The target is a cyanobacterial ABC transporter, possibly just one domain of it.

Target sequence: MVKDSQVTITRIRMRIPKTLQREPVISTLVSEYGLRVTITAALLGVNGKEDGWFDLHLQGNQNQLDRGIHYLTSLNIEVWLEGESEGIV

Starting nanobody, numbered sequentially along the chain: DVQLQASGGGSVQAGGSLRLSCVASQNIFSFYFMGWYRQVPGSQRERVALITRVGTIYAGSVEGRFTISRDNAKNSIYLQMNNLKPEDSAVYYCRALRRGNYWGQGTQVTVSS

Folding the sequences together gives this model.
Amino acid sequence: MVKDSQVTITRIRMRIPKTLQREPVISTLVSEYGLRVTITAALLGVNGKEDGWFDLHLQGNQNQLDRGIHYLTSLNIEVWLEGESEGIV
Amino acid sequence: DVQLQASGGGSVQAGGSLRLSCVASQNIFSFYFMGWYRQVPGSQRERVALITRVGTIYAGSVEGRFTISRDNAKNSIYLQMNNLKPEDSAVYYCRALRRGNYWGQGTQVTVSS
Repeated sequence: MVKDSQVTITRIRMRIPKTLQREPVISTLVSEYGLRVTITAALLGVNGKEDGWFDLHLQGNQNQLDRGIHYLTSLNIEVWLEGESEGIV
Repeated sequence: DVQLQASGGGSVQAGGSLRLSCVASQNIFSFYFMGWYRQVPGSQRERVALITRVGTIYAGSVEGRFTISRDNAKNSIYLQMNNLKPEDSAVYYCRALRRGNYWGQGTQVTVSS
């Protein structure tokens, strides 16, 4: 069981549907949910005709991560976790 | 490893109800979400309902008819399916997200017109 009262780094892969191309998804994770976000890989389609694929590191406390993941799934963004680790500054 | 067991599928007439259950082998409070997906042959699995630690999320096609719930003491989630339609016929899969994605075995739901 992973239990975190501290900052953690959660690695995710997400698929943003092309219908959300104008949604400020990543900036909202930072501005509204307080997450530190690092883009570790991205694959974007030409002329907005394909879904966007992103590998991200999300850094925050458990409440921030829970709210952020809920936000992503509420927009019908598919999320896959690759792993979690304690945050290191 | 997390093991998920889904049950509660069956055959009903249109307008009927079914309740699906999914039991996890671990404490479900540790999951970011659990939920239900469904698949008809030849199609991709589609999201039906998710429950996170902060709320619930439904596909538009089932909102108002289906209700997802969680019982942490029994390490289970449930999907109450009301007013079933023939287009709800599918294999329903339980999914959980923690350190990885975990899927249960499917349970067949068949709705006759």

Every structure here is predicted, and every verdict on binding comes from a computed assessment of the interface rather than from measurement.

The first mutant pairs L97V with R98L in the binder's CDR3, and predicted binding is unchanged. Leu97 rests against Leu81 on a target strand, whereas the shorter valine hardly reaches it. Position 98 only grazes Leu81 as either arginine or leucine. The binder's Tyr32 also loses its hydrogen bond to target Glu84, at no evident net cost. The starting design remains the template, the best design so far and the basis of the next mutant.

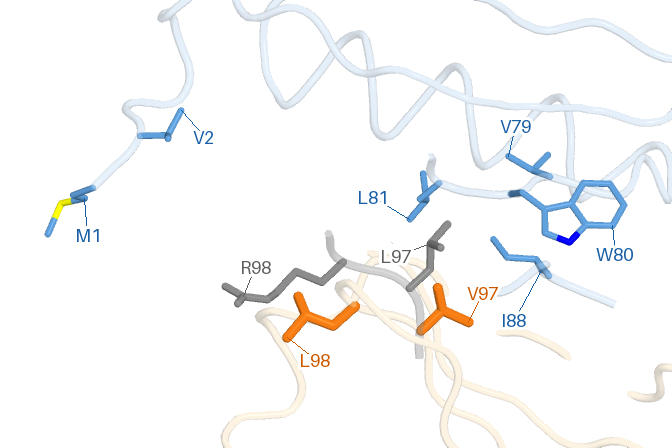
L97V and R98L near target Val79, Trp80 and Leu81, with old side chains in gray, new ones in orange and target residues in blue. Dashes in these pictures mark polar contacts in a single prediction; the text counts only contacts that most of the models share.

R99Y, also in CDR3, scores level with the template. Both arginine and tyrosine only brush target Leu81 and Gly83, so the ring finds little to cover. The Tyr32 hydrogen bond again disappears, and the substitution is not kept.

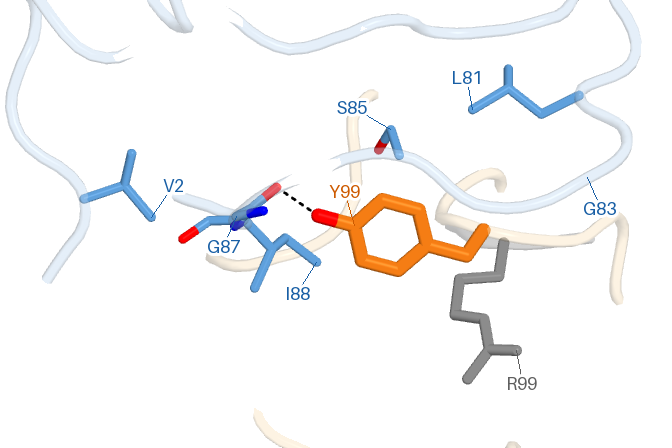
R99Y beside target Leu81 and Gly83.

With R53D in CDR2, predicted binding is weaker. Arg53 lies against Asp66 on a target helix and forms a salt bridge with it. The mutant cannot be placed reliably, but an aspartate would set one negative charge against another, a likely reason for the decline.

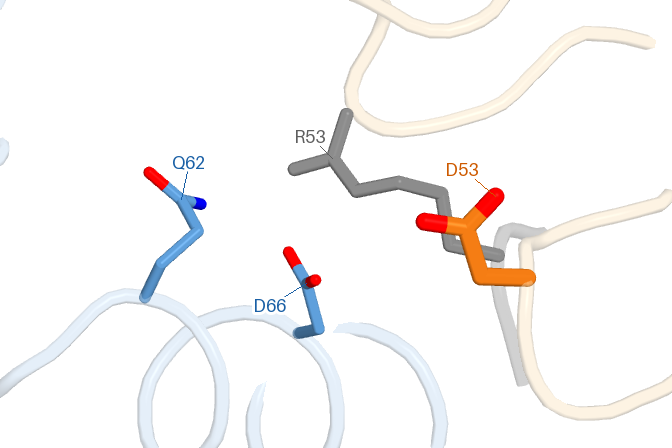
R53D laid onto the template's pose, with target Gln62 and Asp66.

T52I, next door in CDR2, lowers predicted affinity. Thr52 touches target His70 and forms a hydrogen bond with it. Isoleucine keeps the branched shape but adds bulk and has no hydroxyl. Its placement is uncertain, so the loss of that polar pairing is a plausible cause rather than an observed one.

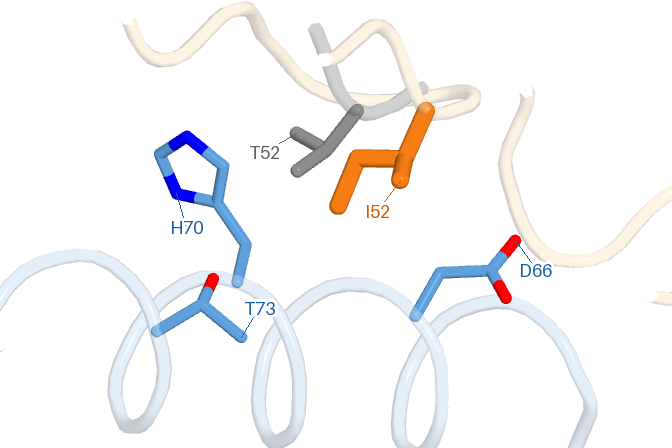
T52I with target Asp66, His70 and Thr73.

S30W in CDR1 leaves predicted binding unchanged. Neither serine nor tryptophan makes lasting contact with the target, and a large side chain offers little where it has no partner. Elsewhere, the binder's Val54 gains contact with target Asp66 and Arg67, while its Arg95 loses a salt bridge to Glu78. The template stays as it is.

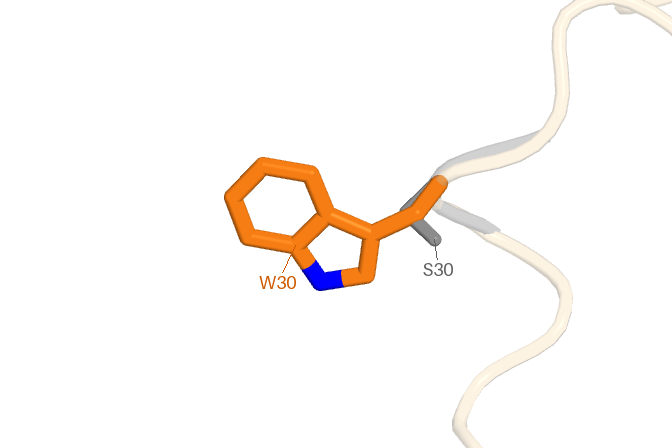
S30W, with the old binder laid onto the new pose and no target residue close enough to draw.

G100P in CDR3 scores about the same as the template. Gly100 makes only glancing contact with target Leu81, and proline would restrict the loop's backbone. The mutant has no dependable pose, so its contacts cannot explain the result, and it is set aside.

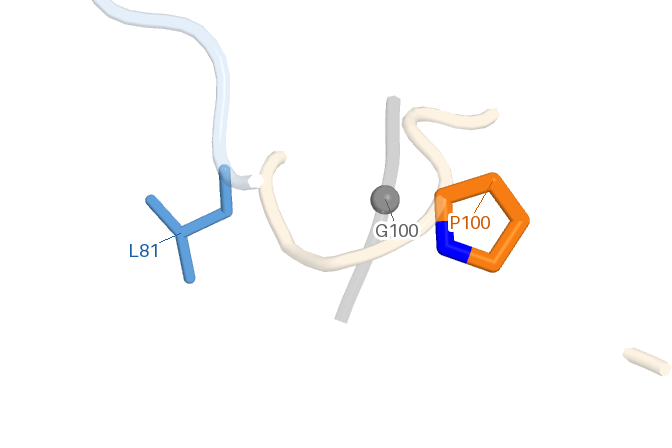
G100P laid onto the template's pose, near target Leu81.

The modelled interaction gets stronger with V54I in CDR2. Valine and isoleucine both sit against target His70, and the extra carbon may fit the helix surface more closely. Contacts also appear in the framework, where the binder's Tyr37 meets target Glu78 and its Arg47 settles against Thr73, so the benefit may involve a small shift of the whole nanobody. This mutant becomes the template.

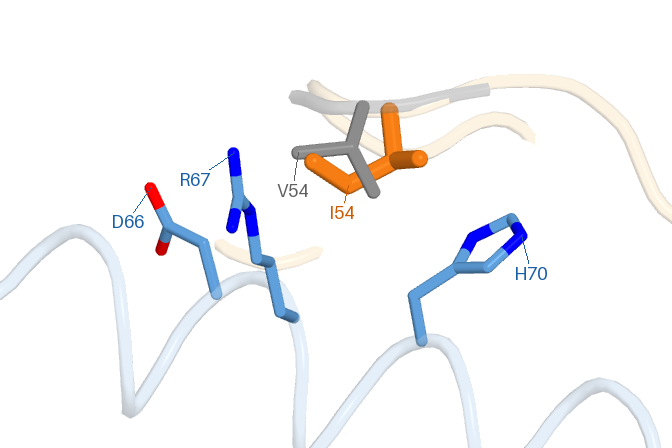
V54I with target Asp66, Arg67 and His70.

Combining I57V in CDR2 with R98G in CDR3 increases predicted affinity. Ile57 spans target His70, Thr73 and Ser74, while valine keeps Thr73 and Ser74 and gives up His70. Position 98 stays at the fringe of Leu81. The binder's Ile54 now reaches target Arg67, and its Tyr32 loses contact with Leu81. A smaller residue 57 might let CDR2 settle, or glycine might relax CDR3, but their effects cannot be separated. Both are carried forward.

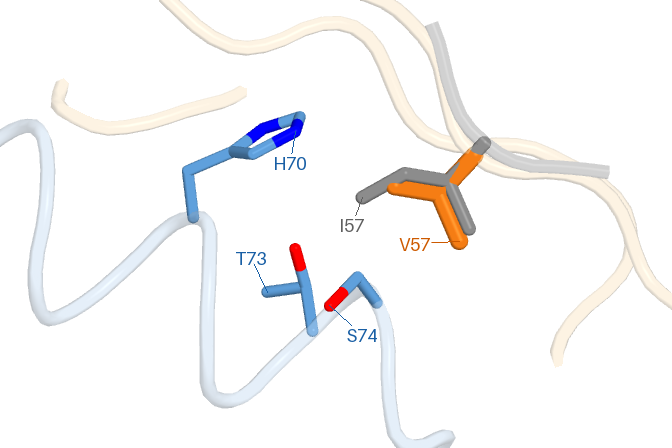
I57V with target His70, Thr73 and Ser74.

A mutant carrying T52I and V57I scores far below the new template. There, Thr52 bonds to target His70 and Val57 covers Thr73 and Ser74, but no trustworthy arrangement emerges for the isoleucine pair. T52I was unfavorable alone and probably contributes again, while the share due to restoring Ile57 is unknown.

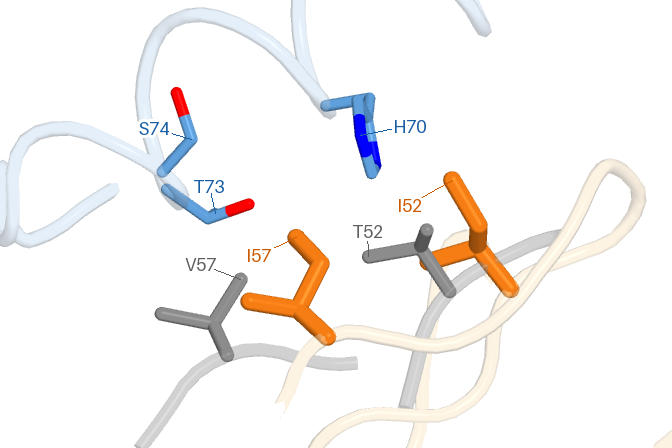
T52I and V57I with target His70, Thr73 and Ser74.

R95W in CDR3 sharply reduces predicted binding. Arg95 makes a salt bridge to target Glu78 and a hydrogen bond to the backbone of Val79. Tryptophan is neutral and rigid, and is unlikely to reproduce either. The mutant's pose is unresolved, but since the S30W mutant lost the salt bridge without penalty, the backbone bond or the ring's bulk may matter as much as charge.

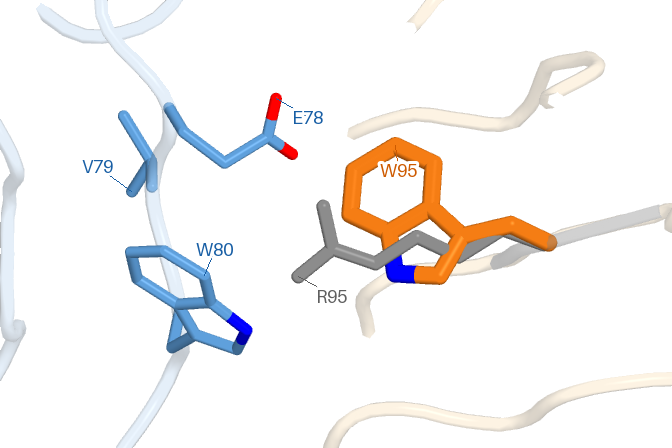
R95W laid onto the template's pose, with target Glu78, Val79 and Trp80.

Predicted affinity decreases with Y32S in CDR1. Tyr32 leans on Ile69 of the target helix and forms a hydrogen bond with Glu84 in a loop. Serine scarcely reaches Ile69 and makes no such bond. The binder's Arg47 also loses its packing against Thr73, and its Asn101 a hydrogen bond to the Leu81 backbone, although Leu97 gains Val79. Earlier mutants tolerated losing the Glu84 bond, so the missing nonpolar bulk is the likelier cause.

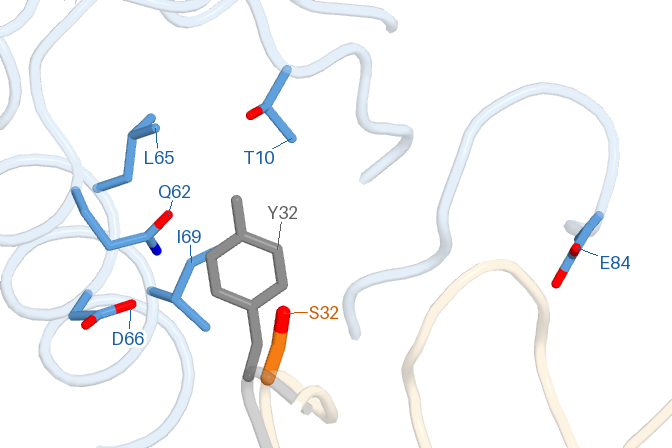
Y32S with target Leu65, Ile69 and Glu84.

Y32P together with R99L makes the modelled interaction much weaker, and the complex cannot be positioned with confidence. Tyr32 engages target Ile69 and Glu84, whereas Arg99 only skims Leu81 and was replaceable by tyrosine. Suspicion falls on proline, which removes the ring and constrains CDR1, though neither substitution is tested alone.

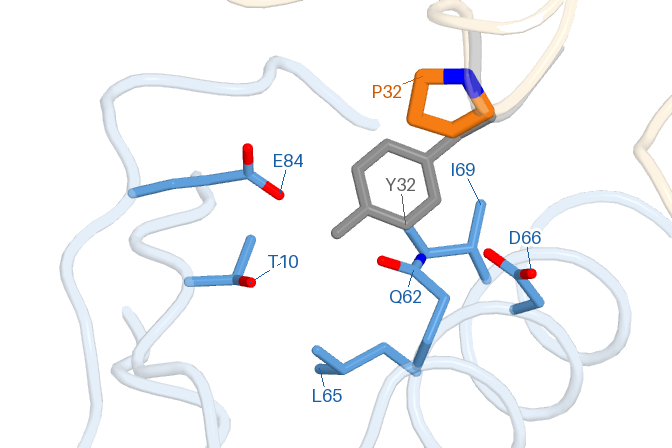
Y32P with target Leu65, Ile69 and Glu84.

N101S in CDR3 scores below the template. Asn101 lies against target Trp80 and Leu81 and makes a hydrogen bond to the Leu81 backbone. Serine retains only a faint touch on Trp80, apparently being too short to reach along the strand.

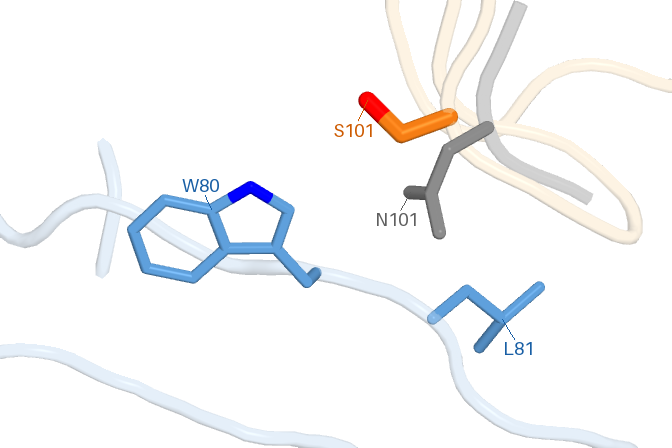
N101S with target Trp80 and Leu81.

Y32L improves predicted binding. Tyrosine's contact with target Ile69 and its hydrogen bond to Glu84 give way to leucine packing against Leu65. Read alongside Y32S, this suggests that the site rewards a well-fitting nonpolar side chain and can do without the hydroxyl. Leu32 joins the template.

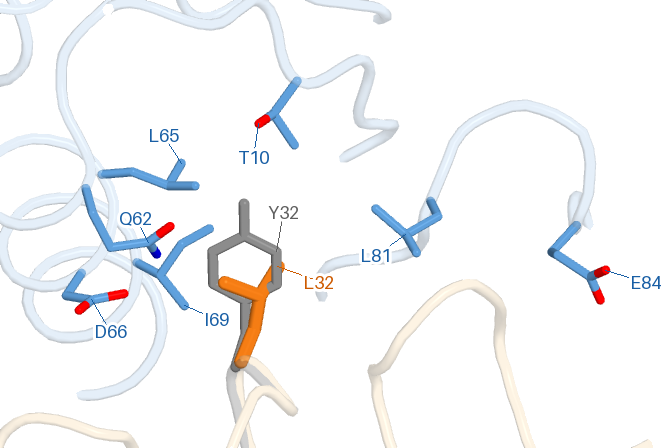
Y32L with target Leu65, Ile69, Leu81 and Glu84.

When N101S is made on this template, predicted binding is much weaker. Asn101 now touches target Glu84 as well as Trp80 and Leu81, and still bonds to the Leu81 backbone. Serine again manages only slight contact with Trp80. The larger penalty may reflect the wider surface that asparagine covers here.

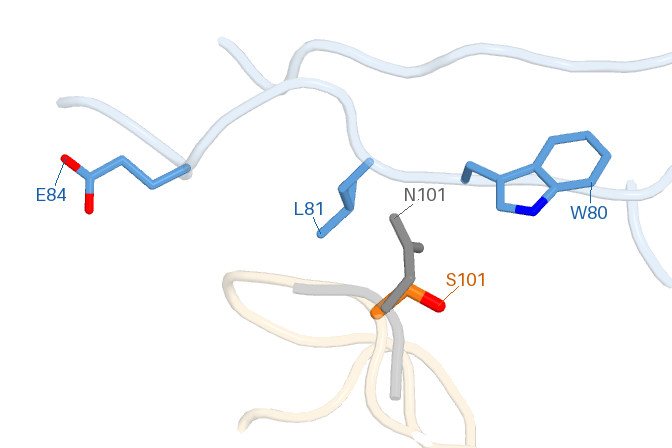
N101S with target Trp80, Leu81 and Glu84.

L50H in CDR2 with G98L in CDR3 greatly decreases predicted affinity. Leu50 presses on target Thr73, which the more polar histidine hardly meets, while residue 98 stays marginal to Leu81. The binder's Arg47 loses its packing on Thr73, its bond to the Ile77 backbone and its salt bridge to Glu78. New contacts from Arg47 to Asn76 and from Arg53 to Gln62 evidently do not compensate. Leu98 was tolerated in the first mutant, which points toward His50, although losing glycine's flexibility could also matter.

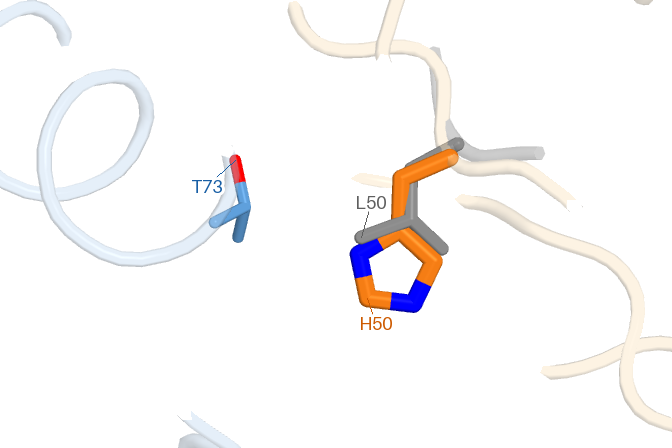
L50H beside target Thr73.

With N101D, predicted binding is essentially unchanged. Aspartate only brushes target Trp80 and Leu81 and lacks asparagine's backbone bond and Glu84 contact, while the binder's Leu97 gains Val79. The contacts do not readily explain why aspartate fares better than serine, though its similarity to asparagine in size and shape may help. The template keeps Asn101.

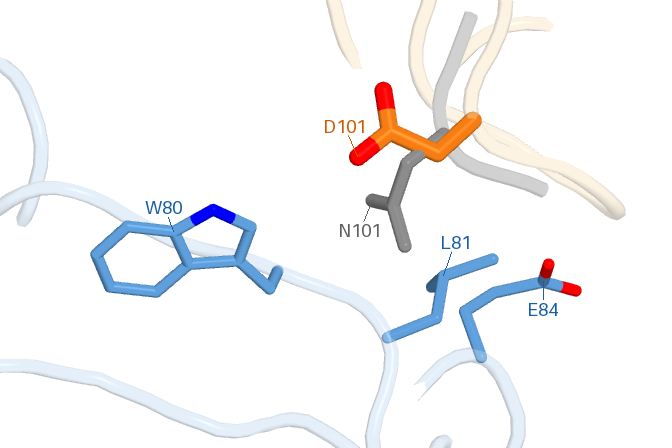
N101D with target Trp80, Leu81 and Glu84.

The CDR2 pair R53Y and I54R scores far below the template. Arg53 forms the salt bridge to target Asp66, and Ile54 lies across Asp66, Arg67 and His70. The mutant has no reliable placement. Tyrosine cannot supply the salt bridge, and arginine at 54 would bring a positive charge close to target Arg67, so either substitution or both could be responsible.

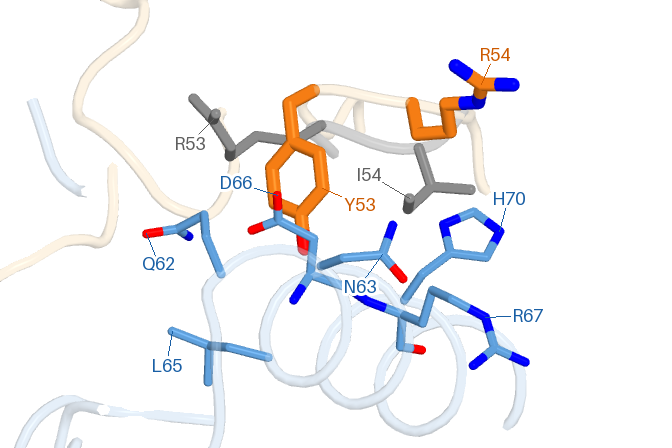
R53Y and I54R laid onto the template's pose, with target Asp66, Arg67 and His70.

The best design overall carries Y32L, V54I, I57V and R98G. Its predicted binding is much stronger than that of the starting nanobody, and its interface is modelled with confidence.

Final sequence: DVQLQASGGGSVQAGGSLRLSCVASQNIFSFLFMGWYRQVPGSQRERVALITRIGTVYAGSVEGRFTISRDNAKNSIYLQMNNLKPEDSAVYYCRALGRGNYWGQGTQVTVSS

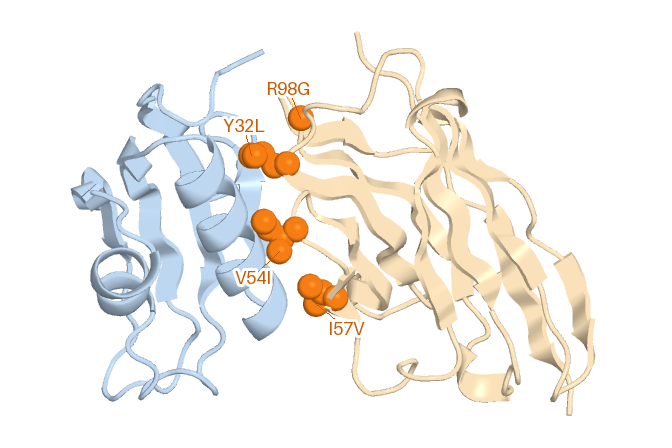
The final complex, with the target in pale blue, the binder in pale orange and side chains that differ from the start as orange spheres.

Along the target's helix, the predictions favor nonpolar side chains of moderate size supported by specific polar pairs. The nonpolar set is the binder's Leu32 against Leu65, Ile54 across Asp66, Arg67 and His70, Phe33 and Leu50 on Thr73, and Val57 on Thr73 and Ser74. The polar partners are a positive Arg53 for Asp66 and the small hydroxyl side chain of Thr52 for His70.

Along the target's strand, the models favor Arg95 reaching Glu78 and the Val79 backbone, and asparagine at 101 beside Trp80 and Leu81, with aspartate an acceptable alternative. Leu97 covers the same nonpolar patch, though valine is tolerated. Framework Tyr37 and Arg47 also engage Glu78, but are never substituted.

The predictions argue against an acid at 53, isoleucine at 52, tryptophan at 95 and serine at 32 or 101. Proline at 32, histidine at 50, tyrosine at 53 and arginine at 54 are suspect, on the evidence of double mutants only. Larger side chains at the peripheral positions 30 and 99 bring no predicted gain, and the substitutions that are kept preserve the arginines at 53 and 95 while mostly refining the nonpolar fit against the helix.